# A minibinder against a Bacillales HMA domain

A loop histidine, just ahead of a pair of cysteines, is the landmark of the site examined here. The target is an HMA domain-containing protein from Bacillales, possibly one domain of a longer chain, and its partner is a helical minibinder of 77 residues.

Target sequence: MNTQLKTFTVKGMHCEGCENRIQKVLNEIPGVSNVQADHSEGKVELQATEEVSAKHVRQKIKSLGFKVQGGDQ

Starting binder: SPEEFAEFPPEFRERLQELYEALGGDPDMLDIAKHAHKVLTDKQFERALEEAMKAGGDADAVMTIFQRAANAAEEQN

Co-folded model of the target and the binder:
Amino acid sequence: MNTQLKTFTVKGMHCEGCENRIQKVLNEIPGVSNVQADHSEGKVELQATEEVSAKHVRQKIKSLGFKVQGGDQ
Amino acid sequence: SPEEFAEFPPEFRERLQELYEALGGDPDMLDIAKHAHKVLTDKQFERALEEAMKAGGDADAVMTIFQRAANAAEEQN
Repeated sequence: MNTQLKTFTVKGMHCEGCENRIQKVLNEIPGVSNVQADHSEGKVELQATEEVSAKHVRQKIKSLGFKVQGGDQ
Repeated sequence: SPEEFAEFPPEFRERLQELYEALGGDPDMLDIAKHAHKVLTDKQFERALEEAMKAGGDADAVMTIFQRAANAAEEQN
């Protein structure tokens, strides 16, 4: 399986609990792995197979109460 | 347990402890609630807490309630 690194800019992450929550939810998406959320940089990085839609990932992050951009690379 | 809630005003501690126990002792809820309390007035925080208590043992709903309340306050500057 080929994966690509995707990087999202996320606003509203201000604690480790936020990071853990994002990491747990996104790691459950089929084809997504190695999710790393960093609230000090406002950044979420993950590995995704080509079937994973960046839009789907952004929608998931929004549903948790955050604002998000990116992941289109 | 009492140390985990010491950062919060006394009037919120019992309700927060009930919520924490209903969620199986999820420390991520505490972290998110602590941040929400830093950015909300006590009245705003109490409303979010009461809404979260209505969600009960639904951890995703509880944490989303606090996260959205905090975000709304931060957008107002």

All structures are computed, and the changes in binding inferred from them have not been tested in the laboratory.

The binder's helix 3 lies against that histidine, H14, and the target segment containing C15, G17 and C18. Helix 5 reaches H14 as well, along with target G12, R21 and G65 through K67. Each round makes two edits to the reference, the best design so far, which is initially the starting binder.

## Helix 3 at the cysteine pair

Round 1 combines D31H and E74Q. Binder D31 rests against target C15 and G17 and hydrogen-bonds to the G17 backbone, close to the like charge of E16. Binder E74 hydrogen-bonds to target H14. The result is a predicted loss. The variant cannot be placed reliably on the target, so neither edit can be singled out.

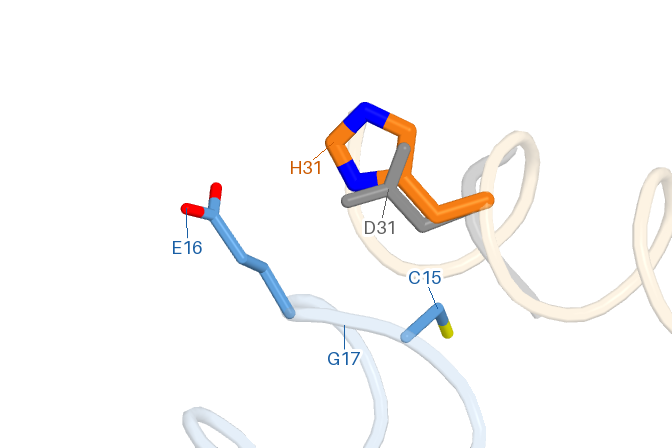
D31H beside target C15, E16 and G17, with the old side chain gray, the new one orange and target residues blue. The close-ups each come from a single predicted structure, whose polar contacts are dashed; only those that persist from model to model count as bonds in the text.

Round 2 shortens two side chains through I32V and E75D. Binder I32 sits against target G17 and C18, while E75 touches target K67 and forms a salt bridge with it. Predicted binding is essentially unchanged, and the reference stays. Valine only grazes the cysteine segment, but aspartate keeps the salt bridge, suggesting that charge matters more than length at position 75.

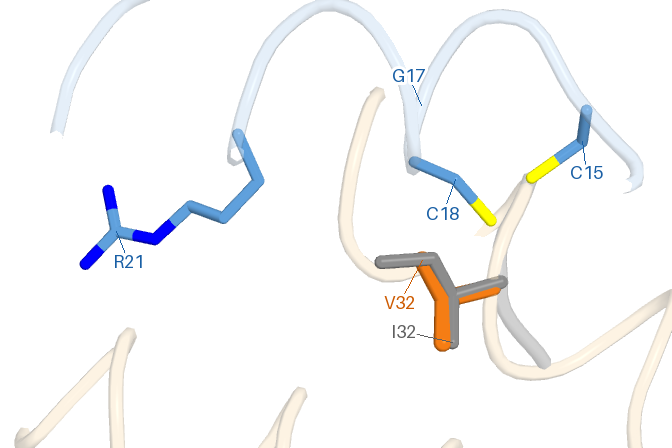
I32V with target C15, G17, C18 and R21.

Round 3 makes D28L and D31Y. Binder D28 touches target G17, hydrogen-bonds to N20 and pairs with the charge of K24, while D31 holds the target's G17 backbone. The edits are predicted to destabilize the complex. No dependable binding mode emerges, though leucine could supply neither of the polar interactions of D28.

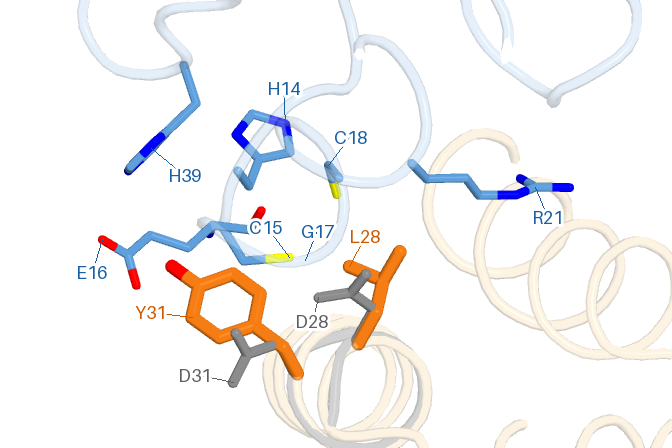
D28L and D31Y laid onto the earlier pose, with target H14 through C18, R21 and H39.

Round 4 edits the same aspartates, the partners of target N20, K24 and G17, more conservatively: D28E and D31N. This variant is a poorer predicted binder, with an uncertain placement. Glutamate keeps the charge but adds length, and asparagine keeps the shape but drops the charge. Either difference could matter.

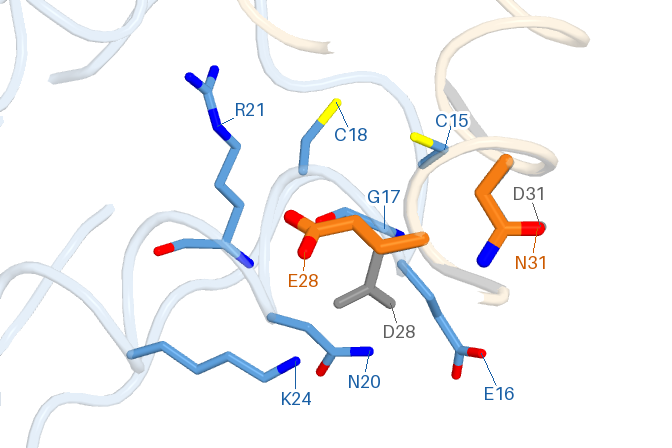
D28E and D31N laid onto the earlier pose, with target C15 through C18, N20, R21 and K24.

## Helix 5 and its neighbors on helix 3

Round 5 introduces Q67K and E75K. Binder Q67 hydrogen-bonds to the backbone of target G12 and lies against G65 and F66, and E75 pairs with the target's K67. The variant is expected to be a weaker binder. Its contacts are unresolved, but repulsion is plausible on a target surface that already carries R21 and K67.

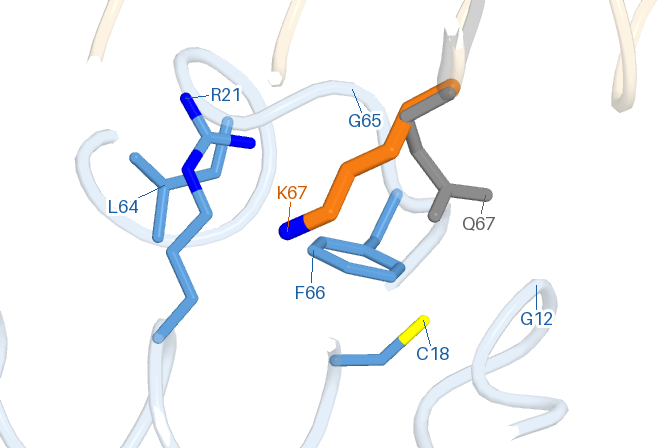
Q67K laid onto the earlier pose, near target G12, R21, G65 and F66.

In round 6, I32S changes the residue covering target G17 and C18, and M63W changes the one alongside target R21. A predicted loss follows, without a trustworthy arrangement of the two chains. Serine may give up useful nonpolar contact, or tryptophan may fit less easily than flexible methionine.

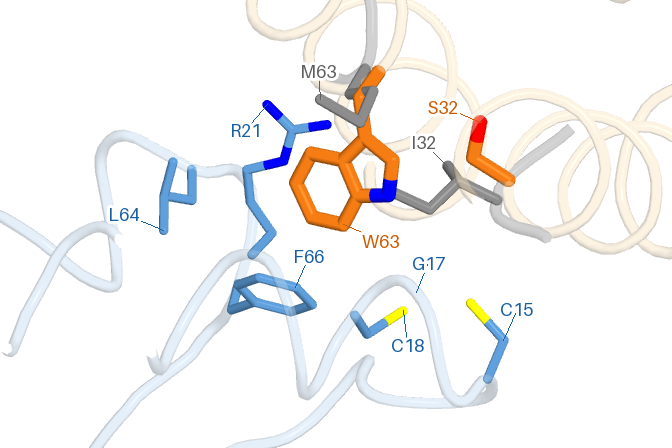
M63W and I32S near target G17, C18, R21 and F66.

Round 7 pairs I32S with Q67M, altering the contact with target C18 and the link to the G12 backbone. Together they are predicted to destabilize the complex, and its geometry is left in doubt. Methionine cannot replace glutamine's hydrogen bond, but the serine shared with round 6 could also be responsible.

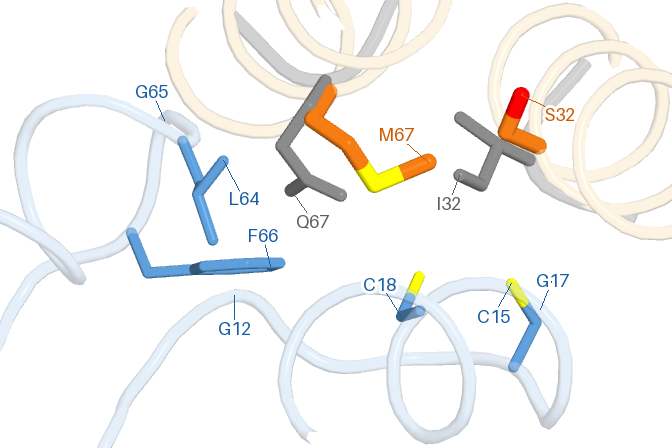
Q67M and I32S near target G12, C18, G65 and F66.

Round 8 applies D28E and E75K to the binder's salt bridges with target K24 and K67. The outcome is a poorer predicted binder with no settled position. Charge reversal opposite K67 is a reasonable suspect, although neither edit is tested alone.

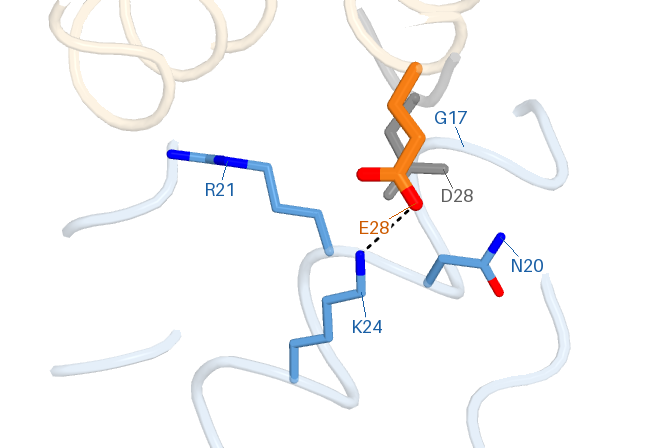
D28E with target G17, N20, R21 and K24.

## Around the target's G17 and H14

Round 9 joins D31Y to N71T. Both original residues hydrogen-bond to target backbone, D31 at G17 and N71 at G65. There is no clear predicted gain or loss, and the edits are not kept. Tyrosine leans on G17 without the hydrogen bond, and binder I32 loses its contact with C18. Threonine retains the G65 bond and adds contact with target K67, perhaps compensating. D31 is thus replaceable in at least this setting.

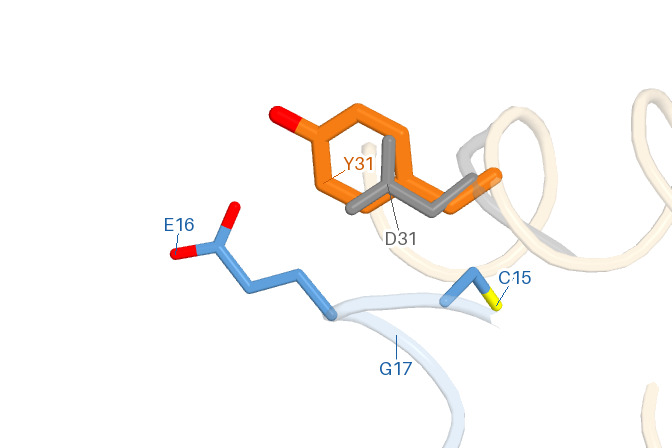
D31Y beside target C15, E16 and G17.

Round 10 tests I32F, over target G17 and C18, with E74R, at a hydrogen bond to target H14. The variant is expected to bind about as well as the reference, which stands. Phenylalanine keeps the old contacts and reaches target R21 and F66, while arginine both bonds to H14 and lies against it. There appears to be room for larger residues, but the added contact brings no evident benefit.

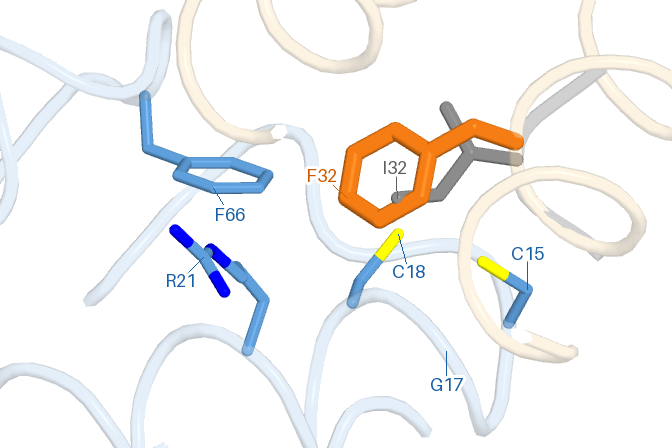
I32F among target C15, G17, C18, R21 and F66.

Round 11 makes H35T and R68T. Binder H35 rests on target H14, and R68 only brushes target K62, S63 and G65. Predicted stability stays about level, so neither edit is carried forward. T35 still meets H14, T68 skims G65, and binder T64 gains a hydrogen bond to the target's S63 backbone. Little appears to be sacrificed at either position.

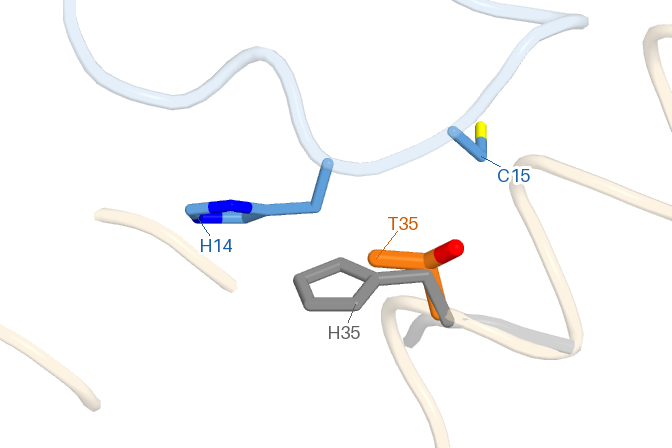
H35T next to target H14 and C15.

## The target's R21 and the cysteine segment

Round 12 brings M63R, at the contact with target R21, and R68L, at the light contact around target S63. The pair gives a predicted loss and no well-defined complex. Placing a new arginine beside R21 may create repulsion, though the leucine's part is unknown.

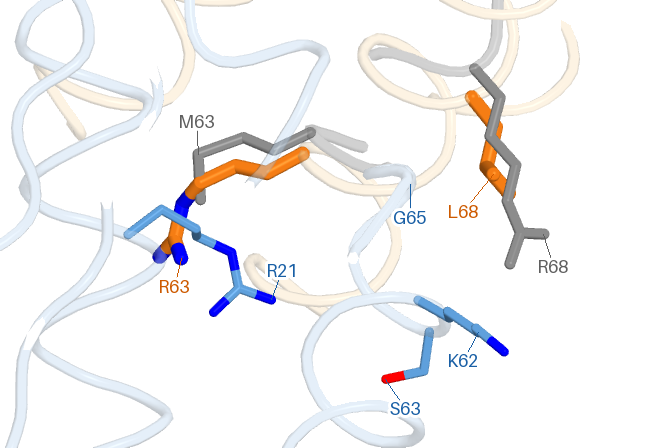
M63R and R68L with target R21, K62, S63 and G65.

Round 13 combines D31E and I32V, editing neighbors that both touch target G17. The variant is expected to be a weaker binder, and its orientation is unclear. Because valine is tolerated in round 2, suspicion leans toward glutamate, which may miss the backbone hydrogen bond while keeping a negative charge near target E16.

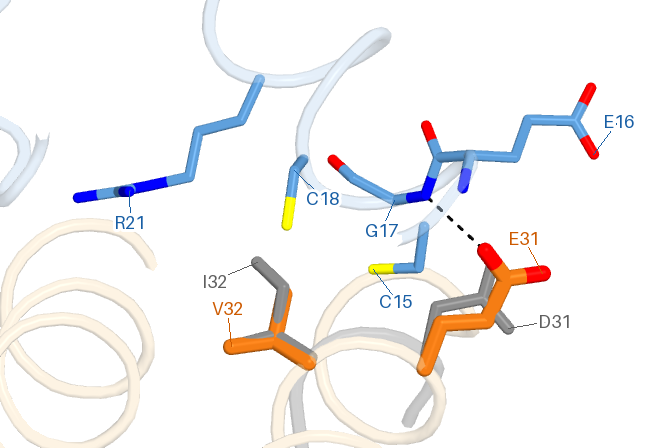
D31E and I32V with target C15 through C18 and R21.

In round 14, D31F and E75Y put aromatic rings in place of the acids that engage the target's G17 backbone and K67. This is predicted to destabilize the complex. No contacts can be assigned with confidence. Given the tolerance of a similar ring at position 31 in round 9, removal of the salt bridge may contribute.

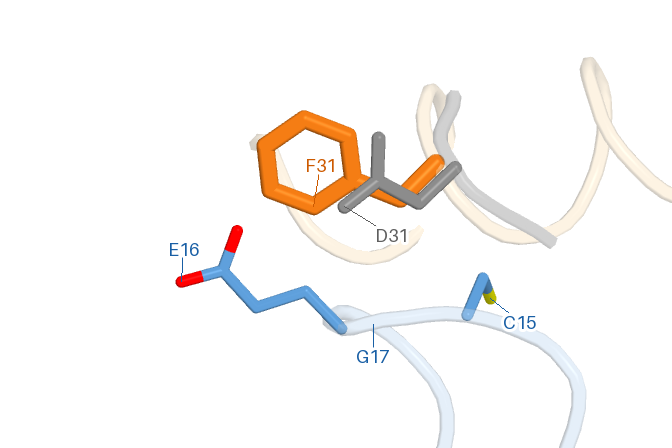
D31F beside target C15, E16 and G17.

## The histidine loop and adjoining surfaces

Round 15 makes V39K and N71M. Binder V39 has no consistent contact with the target, and N71 hydrogen-bonds to the backbone of target G65. The result is a large predicted gain, and this variant becomes the reference. K39 reaches target H14, while M71 lies against the strand residues K11 and K67. Binder D31 also gains a hydrogen bond to the target's E16 backbone, and H35 meets C15. Long, flexible side chains probably suit these surfaces by covering the histidine ring and the lysines' hydrocarbon stems, but the two edits' shares cannot be separated.

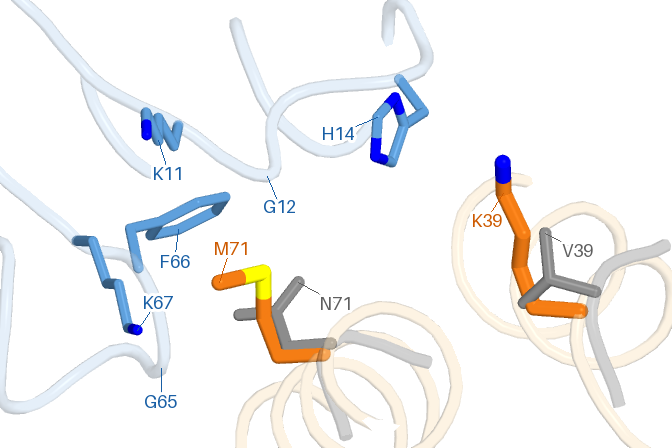
N71M and V39K near target K11, H14, G65 and K67.

Round 16 trims the new reference with D28A and I32A. Here binder D28 touches target G17 and hydrogen-bonds to N20, and I32 covers target G17 and C18. The variant is a far poorer predicted binder. A28 makes no lasting contact, and A32 merely grazes target H14. Unedited D31 also loses its contact with G17 and its hydrogen bonds to the target backbone, suggesting that one or both edited residues help seat helix 3.

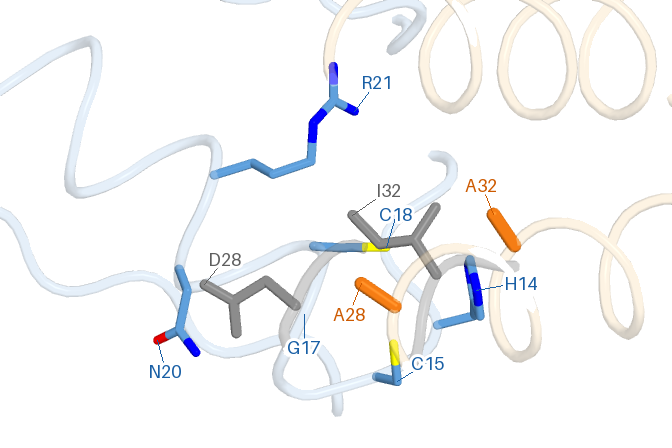
D28A and I32A near target H14, G17, C18 and N20.

Round 17 combines E21R and H35M. Binder E21, on helix 2, has no regular partner on the target, while H35 in this reference touches target C15. The edits are predicted to stabilize the complex greatly, and both enter the reference. M35 spans target H14 and C15, whereas the new arginine still makes no sustained contact. Methionine's adaptable fit is the more visible explanation, but an effect of E21R on the binder's fold or overall charge cannot be excluded.

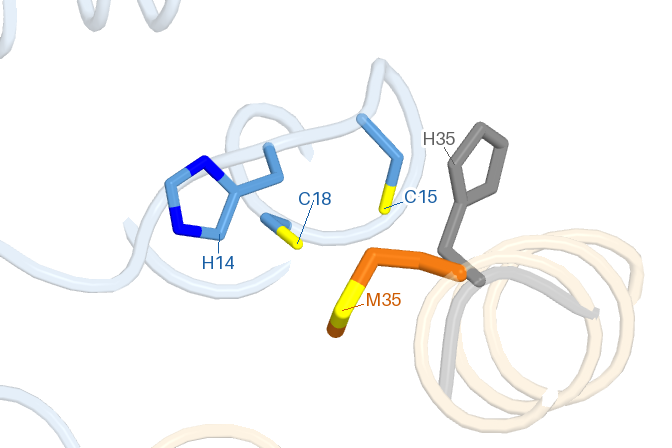
H35M with target H14, C15 and C18.

Round 18 makes D31F and Q67S. Binder D31 hydrogen-bonds to the target backbone at G17, and Q67 does so at G12 while resting on G65 and F66. A large predicted loss results, leaving the reference in place. The variant has no reliable docking geometry. Phenylalanine cannot make the first bond and serine may be too short for the second, so both helices may lose an attachment at once.

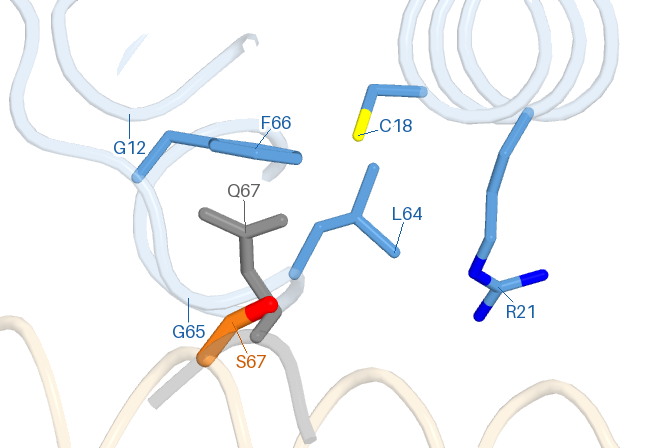
Q67S near target G12, C18, G65 and F66.

## The interface as a whole

The best design is the reference from round 17, carrying E21R, H35M, V39K and N71M. It is expected to be a much stronger binder than the starting design, and its interface is modeled with confidence.

Final binder: SPEEFAEFPPEFRERLQELYRALGGDPDMLDIAKMAHKKLTDKQFERALEEAMKAGGDADAVMTIFQRAAMAAEEQN

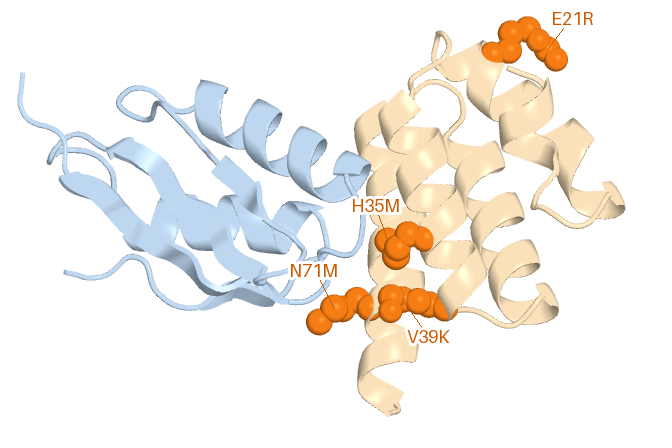
The final complex, with the target pale blue, the binder pale orange and side chains that differ from the start as orange spheres.

The predictions favor long, flexible side chains around the target's histidine loop and strand lysines: methionine at binder position 35 against H14 and C15, lysine at 39 against H14, and methionine at 71 against K11 and K67. Each arrives with a second edit, so its individual value is inferred.

They also favor retaining the polar framework: binder D28 at target N20, D31 and Q67 at the backbones of G17 and G12, a hydrogen-bonding residue at 74 for H14, and an acid at 75 opposite K67. Position 32 appears to need a nonpolar residue of at least valine's size, while binder D60, M63 and T64 continue to hold target R21.

The disfavored designs include those that shrink position 32 to alanine or serine, replace D28 or Q67, remove the acid at 75, or put arginine or tryptophan at 63. Most replacements of D31 also accompany predicted losses, so its nearness to target E16 is by itself a poor reason to change it.